The target is a HipA-like protein from Alphaproteobacteria, possibly a single domain of it. Its site combines an exposed strand with neighbouring helices and loops, and offers both hydrophobic and charged side chains.

Target sequence: MSFPGYSGGADRRPIRTPATRLELADTPFPVALIHRFDRRGATRIPYISARTALGKTGTELGSYTEINDFMRSYSSDPVADFRELYQRMVFTILVSNKDDHLKNHGFLYVGAGQWRLSPVFDVNPAPDRSPHLETAILEGGAHDRSINLALEACMFFELSEPKAREMIRIAARRISDGWREALRQVGISGALPRDYGQAFVNDQMAMALEM

Starting minibinder, 69 residues: MSEPTVRLTPDAIEILDPDGDVLFSFSIDDLEDGRFPADVAEQFAASPKAARDFDLYLSLARDALERRR

In silico complex, binder last:
């Protein structure tokens, strides 16, 4: 996800992106952006992973609605962070992101006991089209990679169903129209784009496009 | 359960899991202030696991800061 105007996470200190991934600047498309913390550039802002914040240990898995519960209590701008997380969840479902572990989400401290969802979001589209998510959509729920379940969960992100449908449809359209160009811009060409295409052409995308 | 590791930078002390992912990062300035750890500890009081993890990470961070001095 490209954040040319993302003020919440960057207001305190500069955040550097890893050199191994190209940021898609100037696109409203939130996909194909893969960031890791530049530890030297971001180390002045306290950080907590979502795994730590939710008290998960070992092989324990979590859910997006548990992340929402933390943000509802402790985010300085929970509405913005709910919308950002919803977009990440939708993107993860639509591109078959295999590495959506709870520890790939996290929070930056903004003072007075408050946090903001970290702008760093790793995405690894997976050609094998896993039917499961590492992070469940609903607490205690199945780990199905399901856009219909994401729509059903929209109220936990404080989104109306019509608004959630609109967000899903727009995301699906942008991914469908743009994934080949995004891969070319990061230097992926030849046979590798066909392998990655299997991550972007899938049944959840087809459902999302018809929303 | 593998022990977390500690990585120091000039401005921060990072607690890492065995895969090298950051579990928590403390600002050195905030550790010396004292108020940051208390505010954060209160946030986790209702979750015994989160509280225990934070206490461990804070102890590791303080030990690392002392060894650097």
């Amino acid at each position: 996800m490209s954040f040319p105007g993302y003020s919440g996470g960057a207001d305190r200190r500069p955040i550097r992106t890893p050199a191994t991934r190209l940021e898609l600047a100037d696109t409203p498309f939130p996909v194909a952006l893969i960031h890791r913390f530049d530890r030297r550039g971001a180390t002045r802002i306290p950080y907590i992973s979502a795994r730590t914040a939710l008290g998960k240990t070992g092989t324990e898995l979590g859910s997006y609605t548990e992340i929402n519960d933390f943000m509802r209590s402790y985010s300085s701008d929970p509405v913005a962070d709910f919308r950002e997380l919803y977009q990440r969840m939708v993107f993860t479902i639509l591109v078959s992101n295999k590495d959506d572990h709870l520890k790939n989400h996290g929070f930056l401290y903004v003072g007075a006991g408050q946090w903001r969802l970290s702008p760093v979001f790793d995405v690894n589209p997976a050609p094998d089209r896993s039917p499961h998510l590492e992070t469940a959509i609903l607490e205690g729920g199945a780990h199905d990679r399901s856009i219909n379940l994401a729509l059903e969960a929209c109220m936990f992100f404080e989104l109306s169903e019509p608004k959630a449908r609109e967000m899903i449809r727009i995301a699906a359209r942008r991914i469908s129209d743009g994934w080949r160009e995004a891969l070319r811009q990061v230097g992926i060409s030849g046979a590798l784009p066909r392998d990655y295409g299997q991550a972007f052409v899938n049944d959840q995308m087809a459902m999302a496009l018809e929303m | 359960m593998s022990e977390p590791t500690v990585r120091l930078t000039p401005d921060a002390i990072e607690i890492l899991d065995p895969d090298g992912d950051v579990l928590f990062s403390f600002s050195i300035d905030d550790l010396e202030d004292g108020r940051f750890p208390a505010d954060v500890a209160e946030q986790f009081a209702a979750s015994p696991k989160a509280a225990r993890d934070f206490d461990l990470y804070l102890s590791l961070a303080r030990d690392a800061l002392e060894r650097r001095r």

All structures and outcomes here are computed predictions, and none has been checked by experiment.

## Mutant 1: positions 17, 24 and 44

Do D to I at position 17, F to S at 24 and F to R at 44 strengthen or weaken the complex? They are predicted to weaken it greatly.

In the starting binder, D17 on strand 2 forms salt bridges with target R51 and K103. F24 on strand 3 and F44 on helix 2 both rest against target I48, and F44 also meets A53. The mutant cannot be placed reliably, plausibly because it gives up charge pairing and hydrophobic cover together.

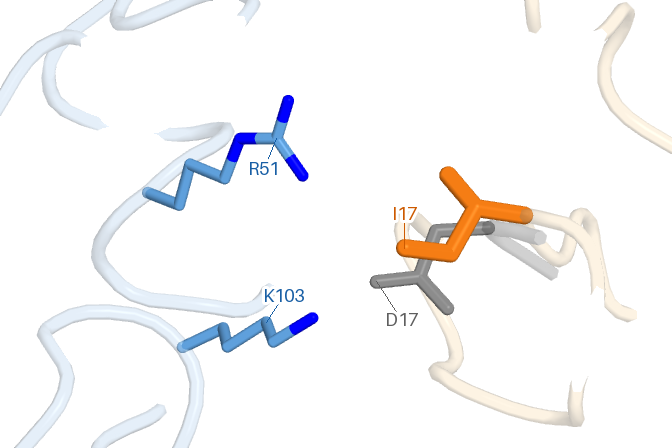
D to I at position 17, overlaid on the earlier pose near target R51 and K103, with the old side chain gray, the new one orange and target residues blue. Dashes in these pictures mark polar contacts in a single prediction; some don't hold up in repeat predictions, and the text doesn't count them.

## Mutant 2: positions 21, 39 and 53

How does a mutant with D to L at position 21 and D to G at both 39 and 53 rank against the start? Far below it in predicted binding.

The binder's loop residue D21 pairs with target K103, while D39 and D53 only graze the target. No dependable binding arrangement emerges for the mutant. Leucine cannot keep the salt bridge, and the glycines may loosen helices 2 and 3.

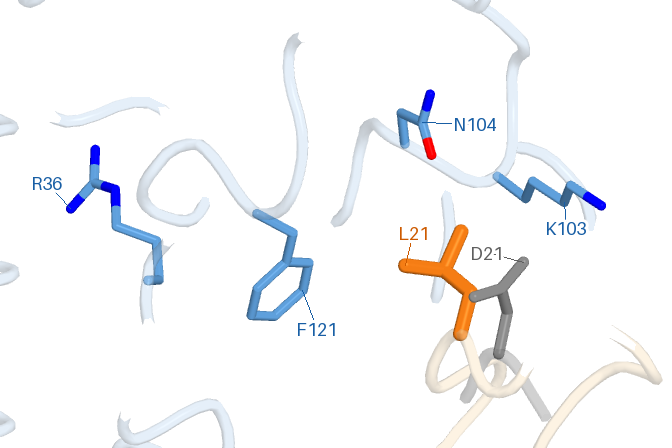
D to L at position 21, with target R36, K103, N104 and F121.

## Mutant 3: position 23

Would L to E at position 23 make a stronger or weaker binder? Neither: predicted binding is comparable, so the starting design stays.

This strand 3 residue uses its backbone to hydrogen-bond with target S49 and T52. Glutamate keeps those bonds and adds side-chain bonds to both, plus a salt bridge with target R51. Binder Q43 and F44 lose some contacts, which may offset the gain.

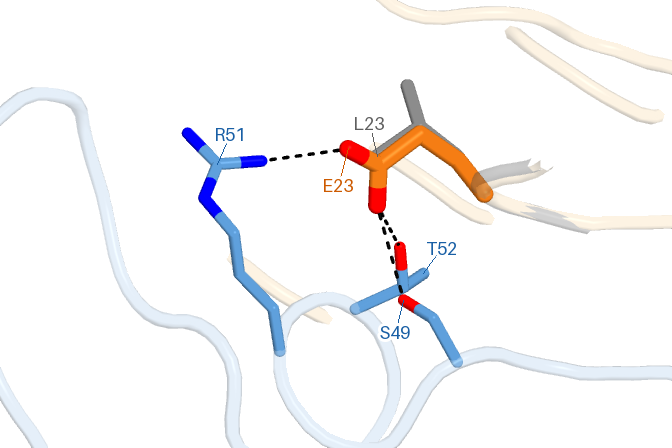
L to E at position 23, with target S49, R51 and T52.

## Mutant 4: positions 11, 22 and 43

Is binding better or worse with D to E at position 11, V to E at 22 and Q to H at 43? It is predicted to be far worse.

Binder D11 pairs with target R44, and binder V22 lies against target Y47. On helix 2, Q43 hydrogen-bonds to target Y74, G113 and W115. The mutant has no trustworthy placement. Histidine may not match glutamine's bonding geometry, and a charge may suit Y47 poorly, but the edits cannot be judged separately.

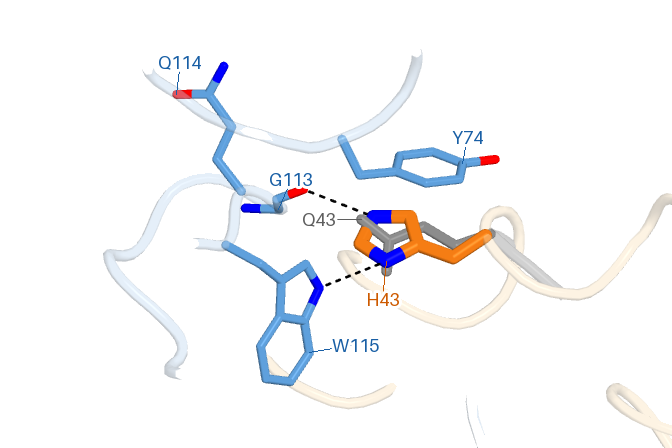
Q to H at position 43, with target Y74, G113, Q114 and W115.

## Mutant 5: positions 2, 14 and 36

What do S to E at position 2, E to D at 14 and F to L at 36 do to affinity? They raise predicted affinity, and all three carry forward in the best design so far.

Position 2 makes no lasting contact either way. On strand 2, E14 only brushes target R39, whereas D14 forms a salt bridge with target R44. On helix 2, leucine keeps phenylalanine's contacts with target P46 and Y109. The binder shifts, and its D39 and V40 engage Y109 while its Q43 and F44 give up some packing. No single edit can claim the gain.

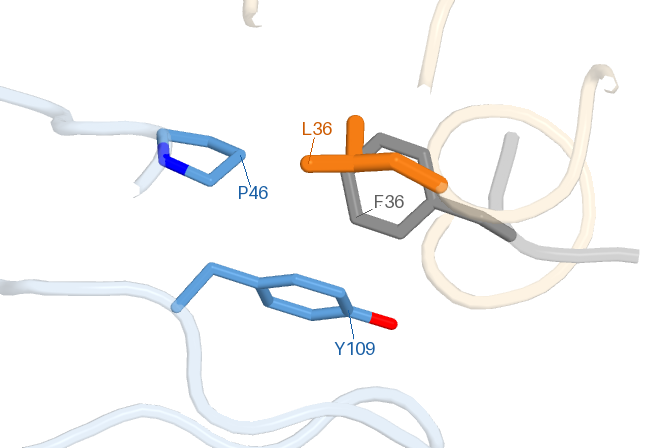
F to L at position 36, with target P46 and Y109.

## Mutant 6: positions 24, 25 and 39

Do F to W at position 24, S to Q at 25 and D to F at 39 strengthen or weaken the complex? The modelled complex is much weaker than with the best design so far.

Binder F24 sits against target I48 and W115, and tryptophan trades W115 for T52. Binder Q25 keeps the backbone bond to target Y47 and adds a bond to target D38. Binder F39 touches target Y109 and G113 but lacks aspartate's hydrogen bonds. The binder moves, perhaps to fit the added bulk, and its D17 loses target R51.

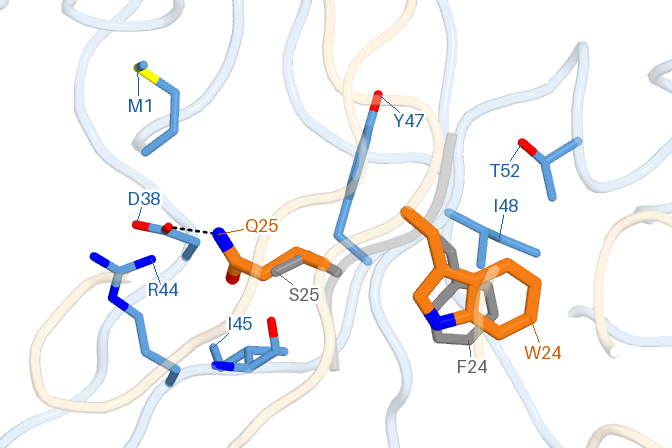
S to Q at position 25 and F to W at 24, with target residues including D38, Y47, I48 and T52.

## Mutant 7: positions 24, 27 and 50

Where do F to A at position 24, S to M at 27 and A to D at 50 place the binder? Far below the best design so far in predicted binding.

Alanine scarcely reaches target I48 and loses W115. On strand 3, methionine keeps target R44 but exchanges P46 for I45. On helix 3, D50 gains a bond to target Y74, yet the binder shifts and its D39 and Q43 lose hydrogen bonds. Removing the ring at 24 plausibly contributes.

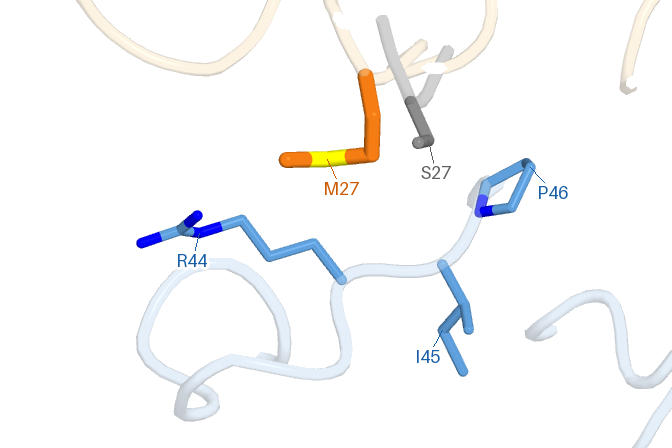
S to M at position 27, with target R44, I45 and P46.

## Mutant 8: position 27

Would S to L at position 27 give a stronger or weaker binder? A weaker one, by prediction.

Both residues contact target R44 and P46, and binder S25 even gains packing with target Y47. The contacts do not explain the decline.

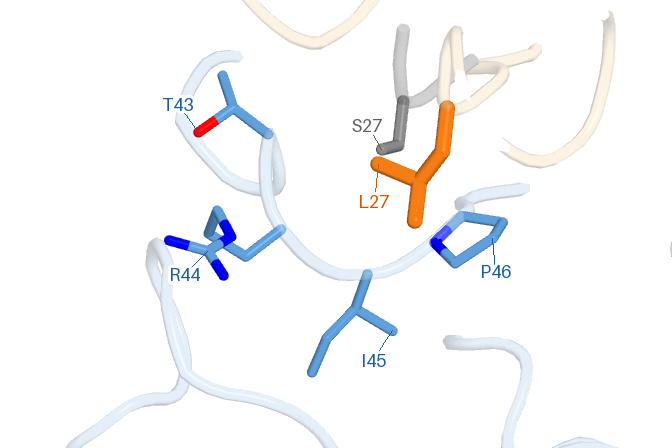
S to L at position 27, with target T43, R44, I45 and P46.

## Mutant 9: position 23

Does L to Q at position 23 leave binding better or worse? Computed binding is worse.

Glutamine preserves the backbone bonds to target S49 and T52 and adds side-chain bonds to both. One possibility is that these fail to repay the cost of stripping water from a polar group and losing leucine's hydrophobic bulk.

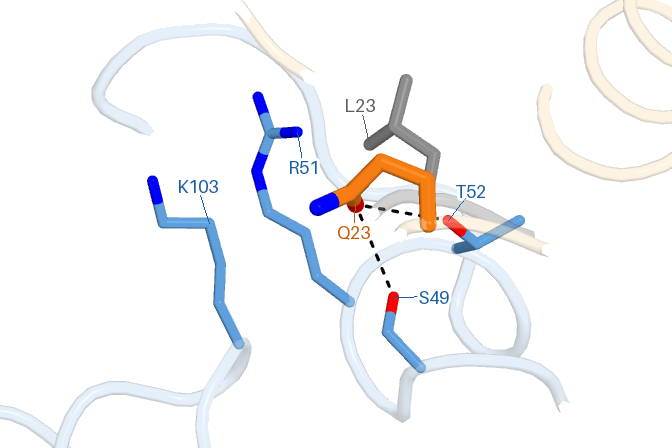
L to Q at position 23, with target S49, R51, T52 and K103.

## Mutant 10: position 23

What does L to E at position 23 do to affinity in the best design so far? It lowers predicted affinity.

As in mutant 3, glutamate adds bonds to target S49 and T52 and a salt bridge with R51. The edit is neutral there and harmful here, so its effect seems to depend on the surrounding design. In neither setting do extra polar contacts bring an improvement.

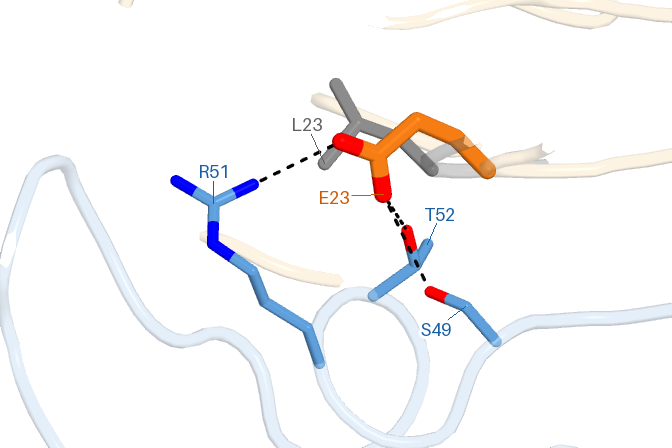
L to E at position 23, with target S49, R51 and T52.

## Mutant 11: positions 17, 36 and 49

Do D to T at position 17, L to Y at 36 and K to G at 49 strengthen or weaken the complex? They are predicted to weaken it sharply.

Threonine loses the salt bridge with target R51, while tyrosine retains the contacts with target P46 and Y109. On helix 3, K49 lies against target G55 and T57, but glycine only skims G55. The binder shifts, and its D19 also loses target K103. Reduced charge pairing may be part of the cause.

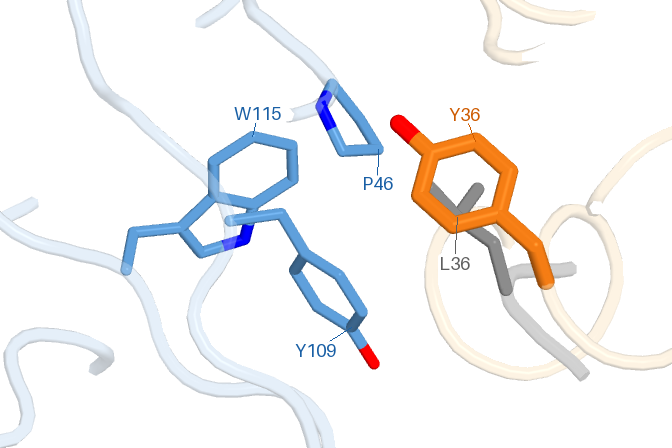
L to Y at position 36, with target P46, Y109 and W115.

## Mutant 12: position 39

How does D to I at position 39 rank against the best design so far? Above it in predicted binding, so the edit is kept.

Aspartate hydrogen-bonds to target Y109 and the backbone of A112, whereas isoleucine makes only glancing contact with Y109 and G113. Elsewhere, binder S25, F44 and K49 gain interactions with target Y47, A53 and E60 respectively, while binder S27 and V40 lose some packing. The benefit may be indirect, with the release of aspartate's bonds letting other residues settle better.

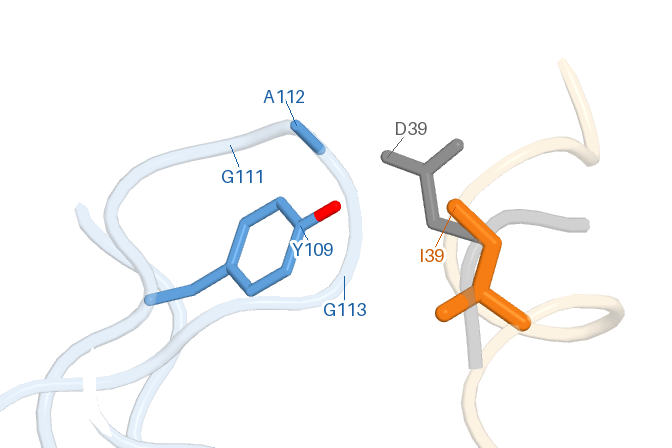
D to I at position 39, with target Y109, G111, A112 and G113.

## Mutant 13: positions 24, 44 and 49

Would F to M at position 24, F to L at 44 and K to R at 49 make a stronger or weaker binder? Neither: predicted binding is similar, and the edits are not kept.

Methionine keeps target I48 but loses W115, leucine keeps target A53 but loses I48, and arginine keeps target G55 but loses E60. Binder L23 gains a backbone bond to target S49. Preserving each side chain's hydrophobic or positive character may make the losses tolerable.

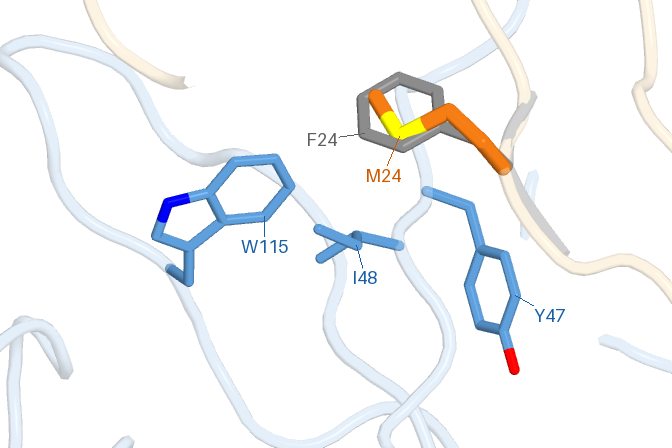
F to M at position 24, with target Y47, I48 and W115.

## Mutant 14: positions 17, 25 and 39

Is binding better or worse after D to A at position 17, S to P at 25 and I to M at 39? Far worse, by prediction.

The mutant finds no convincing position on the target. Alanine cannot replace the salt bridges to target R51 and K103. Proline lacks a backbone NH and fits strands poorly, so it probably disrupts the pairing with target Y47. Binder I39 has little direct contact to lose.

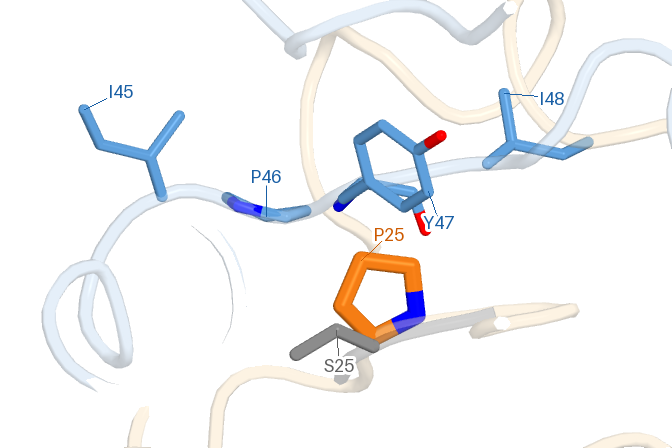
S to P at position 25, overlaid on the earlier pose with target I45, P46, Y47 and I48.

## Mutant 15: position 49

What does K to R at position 49 alone do to affinity? Predicted affinity is about unchanged, and lysine stays.

Arginine keeps the salt bridge with target E60 but no longer rests on G55. Either positive side chain appears acceptable.

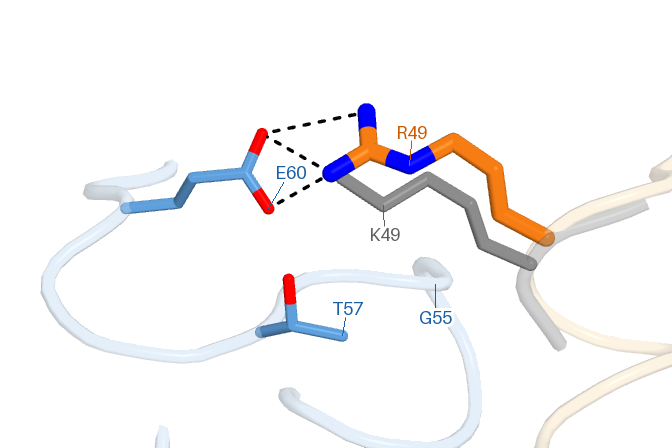
K to R at position 49, with target G55, T57 and E60.

## What this target wants

The best design overall is mutant 12, which has a confidently modelled interface and is predicted to bind better than the start. It carries S to E at position 2, E to D at 14, F to L at 36 and D to I at 39.

Final sequence: MEEPTVRLTPDAIDILDPDGDVLFSFSIDDLEDGRLPAIVAEQFAASPKAARDFDLYLSLARDALERRR

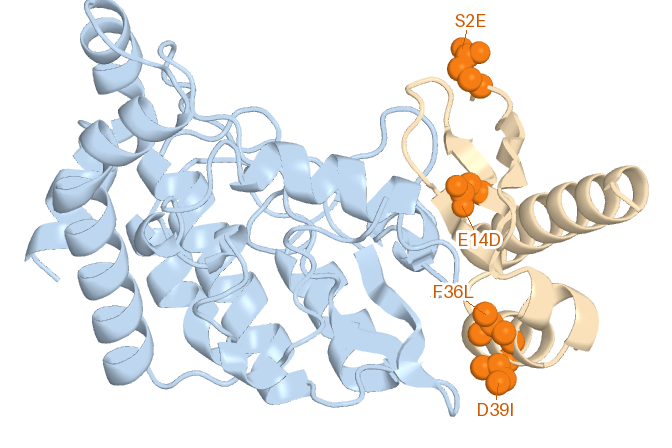
The final complex, with the target pale blue, the binder pale orange and side chains that differ from the start as orange spheres.

The predictions favor a binder strand whose backbone at positions 23 and 25 pairs with target S49 and Y47. Beside it, acidic side chains at 17, 19 and 21 meet the positive patch of target R51 and K103. Every mutant removing D17 or D21 fares far worse, though each also carries other edits.

They also favor hydrophobic side chains at binder positions 24, 36, 40 and 44, covering target P46, I48, A53, Y109 and W115, with binder Q43 supplying hydrogen bonds nearby. Single edits support leucine at 23, serine over leucine at 27, isoleucine over aspartate at 39, and either lysine or arginine at 49.

The combined edits suggest, less certainly, avoiding proline in the pairing strand, glycine in the helices, very small or oversized residues at 24, and charge at 44. Extra hydrogen bonds alone are a poor guide to predicted binding here: adding them at 23 brings no gain, while the edit that removes them at 39 improves the design.